Student: The target is an IrrE N-terminal-like domain-containing protein from Microbacteriaceae. Its site spans strands, their adjoining loops and a helical patch.

Target sequence: MENWSNPSRKPRERGRAYDPYAHAEELGLAVIFRPLRVSHERWLPSAHTIVIQESLRSVHRRNALAHGIAHCVLGHEDDRPKHEVQADRFAASNLIDLDEFRAIARWAPDLEHLVAELGVTKRLARAFVAQHADLSRHADLA

Starting minibinder: QVYNSAGISPAQLEEIAEEIQRLEAEAEARGENELEQDDEEPEGDMTFTQLLVVAFGPESLKSRQ

How do they meet?

Tutor: Every structure and outcome here is predicted rather than measured. The binder's opening strand pairs with the target at V31, its first two helices meet the target loop around V38, and its later helices and tail cover the target's helical patch.

Student: Is it true that Y3I would impair recognition of the target?

Tutor: No, predicted recognition stays steady. On the binder's strand, tyrosine rests against target Y21 and V31. Isoleucine instead touches target F33 and pairs with V31 through its backbone. The start remains the working design.

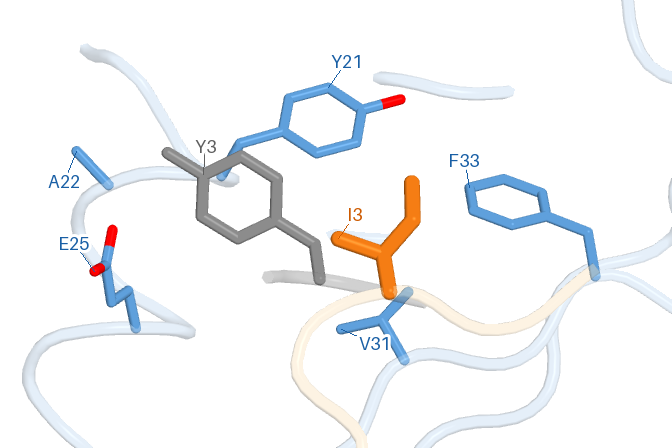
Y3I near target Y21, V31 and F33, with the old side chain gray, the new one orange and target residues blue. Throughout, dashed lines are the polar contacts of just the one model drawn; the text goes by what most predictions agree on, which may be fewer bonds.

Student: Would E43R+F56L strengthen the grip?

Tutor: No, modelled binding stays roughly where it was, so neither is kept. Binder loop position 43 has no lasting contact either way. In the third helix, phenylalanine touches target R102, A105 and R106, while leucine reaches only R102. Binder L52 picks up target A105, perhaps compensating.

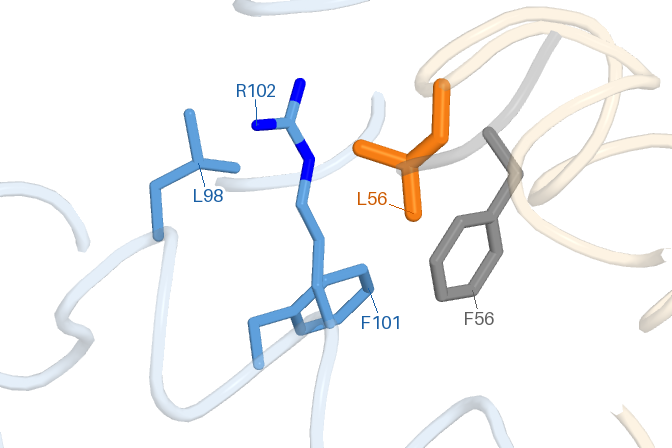
F56L near target L98, F101 and R102, with the old binder overlaid on the new pose.

Student: Does S60F give the target a stronger partner?

Tutor: Yes, a stronger one is predicted. Serine in the fourth helix has no steady contact, whereas phenylalanine lies against target R102, A105 and R106. Its ring probably suits the alanine and the arginines' hydrocarbon stems. S60F enters the working design.

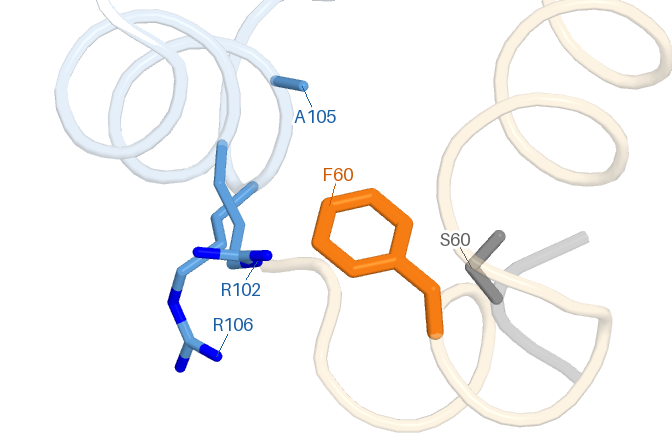
S60F beside target R102, A105 and R106.

Student: True or false: compared with the working design, E34L+R64P changes binding very little.

Tutor: False; predicted binding deteriorates sharply, and both are dropped. In the second helix, leucine keeps the backbone bond to target V38 but loses glutamate's hydrogen bonds with target H40. In the tail, proline gives up arginine's bonds to the backbone of target A105 and A108 and only grazes R106. Either loss could matter, and this design cannot separate them.

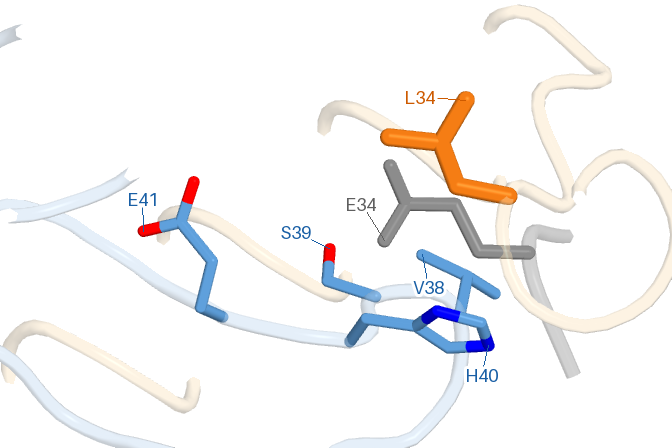
E34L beside target V38, S39 and H40.

Student: N4R would impair recognition. True?

Tutor: Not true; computed recognition holds steady. The strand's asparagine hydrogen-bonds to the backbone of target L29, while arginine finds no stable partner, suggesting that bond is dispensable here. N4 stays.

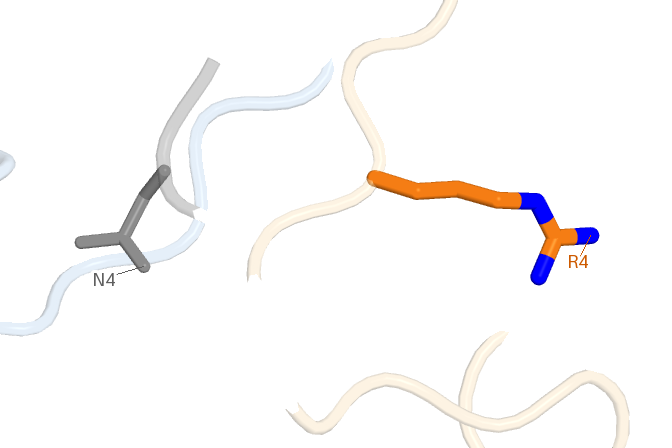
N4R with the old binder overlaid on the new pose and no target residue near enough to draw.

Student: Would I20A+D45A tighten the binder's hold?

Tutor: Yes, predicted binding strengthens, and both join the working design. In the first helix, isoleucine sits against target L36 and V51, which alanine only brushes. In a binder loop, D45A removes a salt bridge to target R126. Elsewhere, binder L13 gains contact with target I32, and binder E34 forms a salt bridge with target R123. Smaller side chains may let the binder settle differently, but neither change can be credited alone.

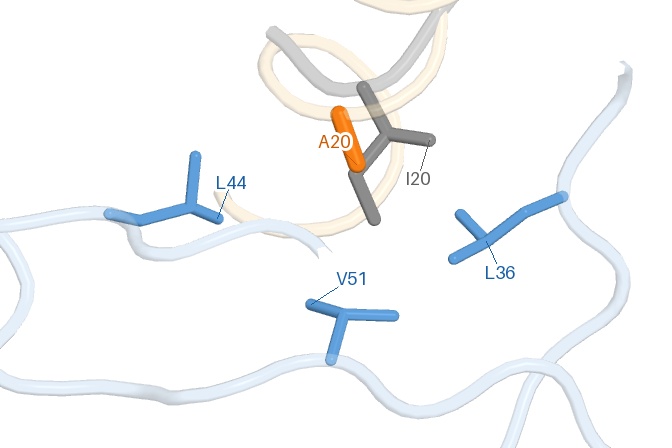
I20A beside target L36, L44 and V51.

Student: Does D38E make a stronger partner?

Tutor: No, an equivalent one in the prediction, so D38 stays. This second-helix aspartate hydrogen-bonds to target H40. The longer glutamate has no steady contact, at little apparent cost.

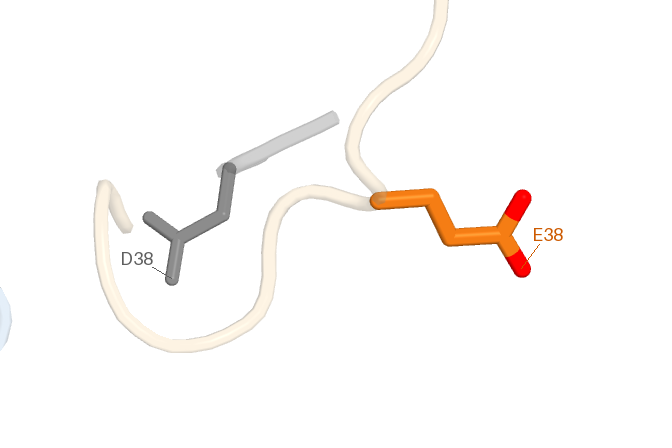
D38E with the old binder overlaid on the new pose and no target residue near enough to draw.

Student: True or false: L23D makes little difference to binding.

Tutor: True, as modelled, and it is not kept. Both side chains touch target R42 from the first helix. Aspartate offers an opposite charge, but no salt bridge appears.

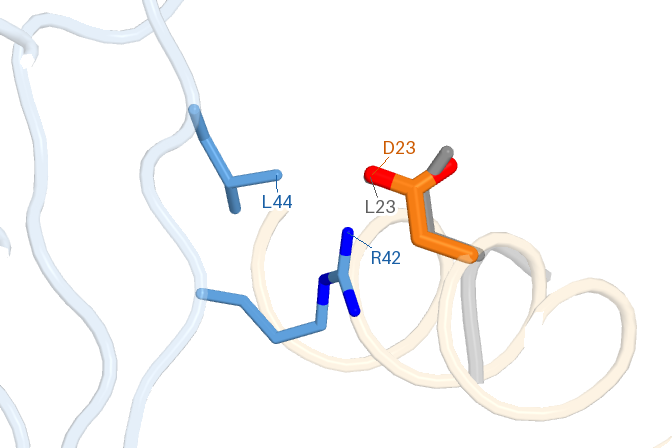
L23D beside target R42 and L44.

Student: I8K would impair recognition. Is that so?

Tutor: No, recognition is predicted to improve. Isoleucine, in the loop after the binder's strand, only skims target A30. Lysine lies against target A30 and A47 and hydrogen-bonds to the A47 backbone. Binder Y3 and N4 also regain contacts with target V31, so lysine may help seat the strand. I8K joins the working design.

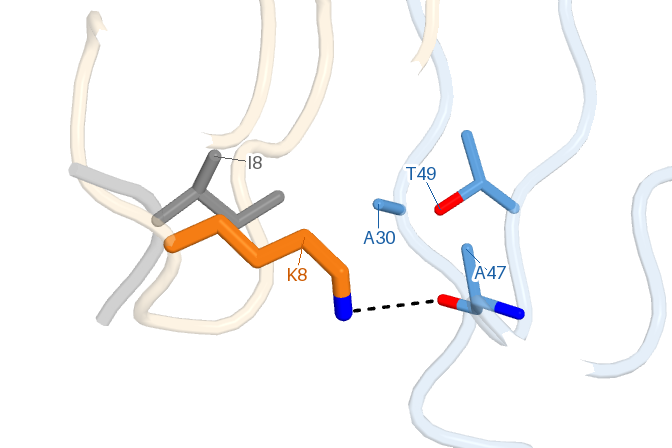
I8K beside target A30, A47 and T49.

Student: With K8 present, would N4R strengthen the grip?

Tutor: No, expected binding stays about level, so N4 remains. This time arginine preserves asparagine's bonds to the backbone of target L29 and V31 and adds contact with target E25 and G28. Extra contacts need not bring a benefit.

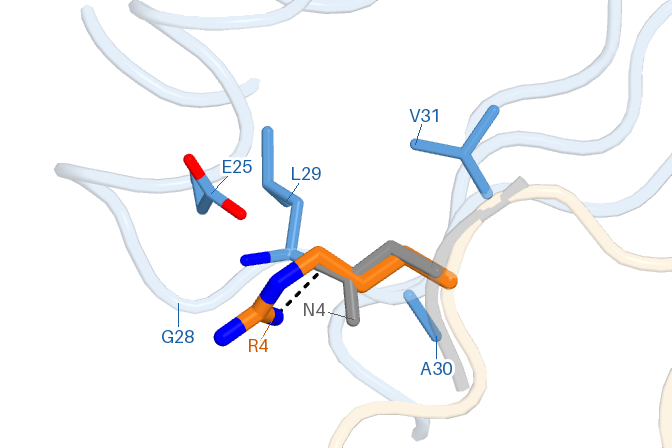
N4R near target E25, G28, L29 and V31.

Student: Does L51M offer the target a stronger partner?

Tutor: No, the prediction is an equivalent one, and L51 stays. From the third helix, leucine touches target R126 and V129. Flexible methionine also reaches target L111 and A125, but either nonpolar side chain seems adequate.

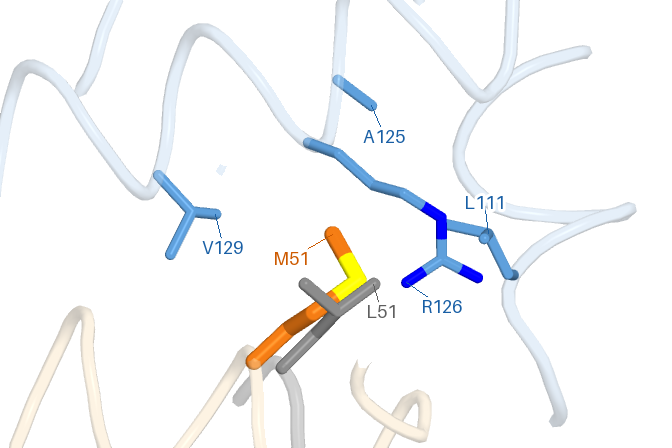
L51M among target L111, A125, R126 and V129.

Student: True or false: R64W leaves binding much the same.

Tutor: False; computed binding deteriorates, so R64 stays. Arginine touches target R106 and bonds to the backbone at A105 and A108. Tryptophan keeps the A108 bond but lies against target P109, D110 and L111, while binder F48 loses contact with target A108 and P109. The bulky ring may both sacrifice a useful bond and displace its neighbour.

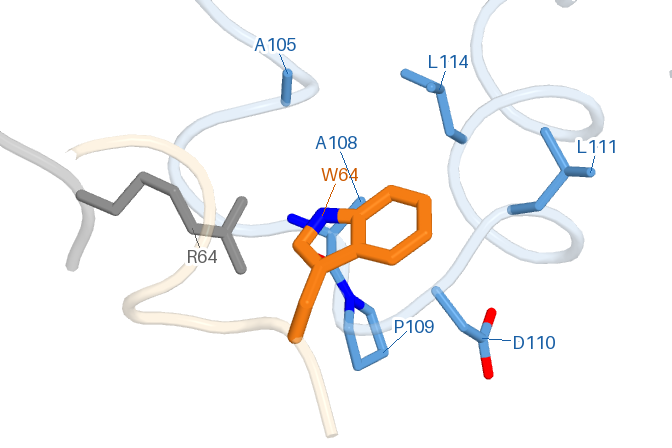
R64W near target A105, A108, P109 and D110, with the old binder overlaid on the new pose.

Student: V2Y would impair recognition. True?

Tutor: Not true; predicted recognition is steady, and V2 stays. Both residues lean on target I32 from the binder's strand, and the larger ring finds no additional partner.

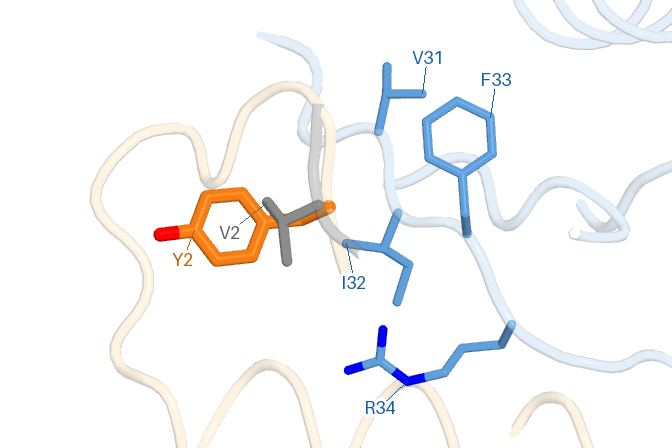
V2Y beside target V31, I32, F33 and R34.

Student: Would L35F+D38N strengthen binding?

Tutor: No, modelled binding hardly moves, and neither second-helix change is kept. Phenylalanine retains leucine's packing against target V38, S39 and H40 and adds Q53, but loses the backbone bond to V38. Asparagine loses aspartate's bond to target H40. Gains and losses may cancel, or all be minor.

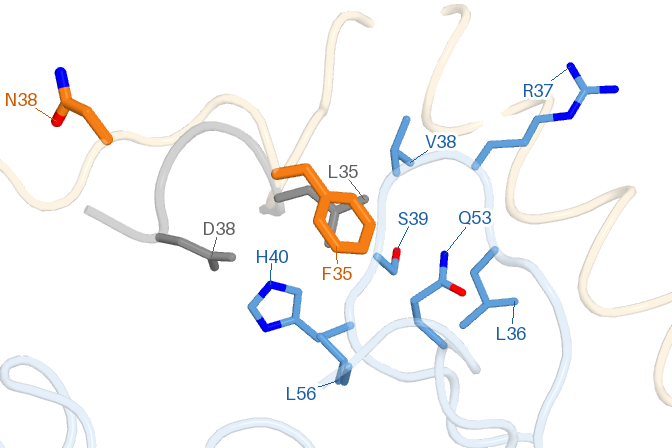
L35F+D38N near target V38, S39, H40 and Q53.

Student: Does F60E make a stronger partner than the working design?

Tutor: No, a weaker one is predicted, so F60 stays. Glutamate still touches target R102 and forms a salt bridge with R106, but loses the ring's packing against A105 and R106. Despite its positive charges, this patch seems to prefer broad nonpolar cover.

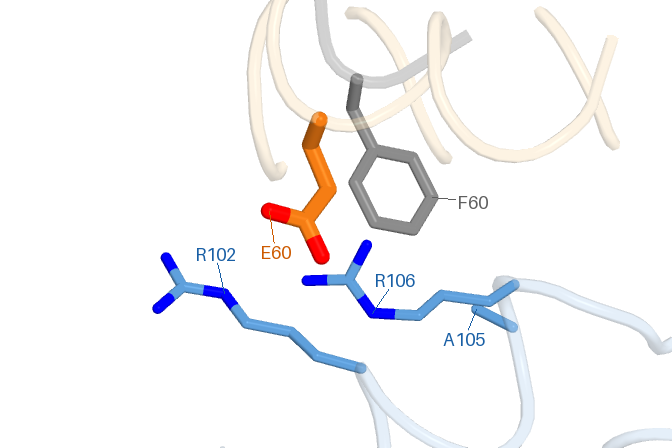
F60E beside target R102, A105 and R106.

Student: True or false: E24D changes binding very little.

Tutor: True, in the prediction, and E24 stays. From the first helix, both acids hydrogen-bond to the backbone of target R37, V38 and S39 and to the S39 side chain. The shorter aspartate loses the salt bridge to target R42, suggesting that bridge is expendable while the loop bonds hold.

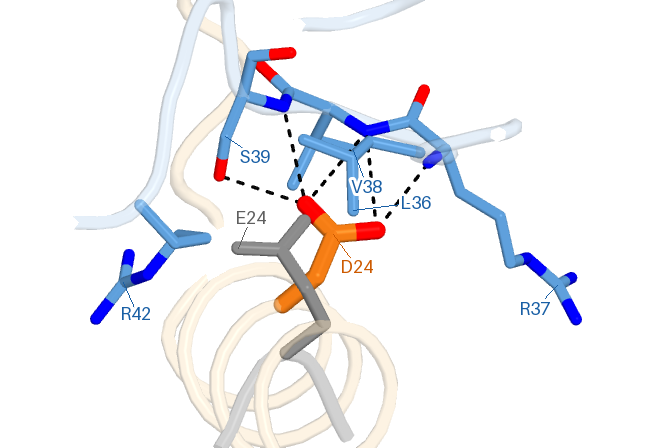
E24D beside target R37, V38, S39 and R42.

Student: Which design comes out best overall?

Tutor: The one carrying I8K+I20A+D45A+S60F. Its predicted binding is far better than the start's, and its interface is modelled with confidence.

Its sequence: QVYNSAGKSPAQLEEIAEEAQRLEAEAEARGENELEQDDEEPEGAMTFTQLLVVAFGPEFLKSRQ

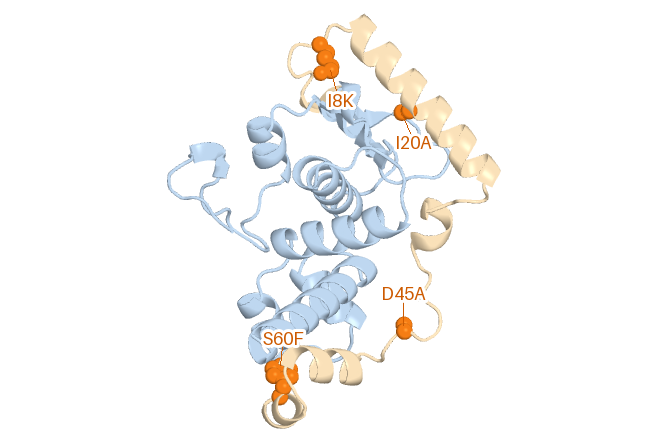
The whole final complex, with the target pale blue, the binder pale orange and side chains that differ from the start as orange spheres.

Student: What does this target want from a binder?

Tutor: The predictions favor phenylalanine at binder position 60, covering target R102, A105 and R106, and lysine at binder position 8, reaching the target's A47 backbone. They also favor alanines at binder positions 20 and 45, assessed only together.

Around these, the favored interface pairs the binder's opening strand with target V31 and F33, tolerating several side-chain swaps. It places an acid at binder position 24 against the target's R37 to S39 backbone, and nonpolar side chains at binder positions 48, 51 and 56 on the helical patch. Binder R64 bonds to the target backbone, and binder E34 engages target H40, though E34's separate worth is untested.

The predictions argue against glutamate at binder position 60, tryptophan at 64 and, above all, the combination E34L+R64P.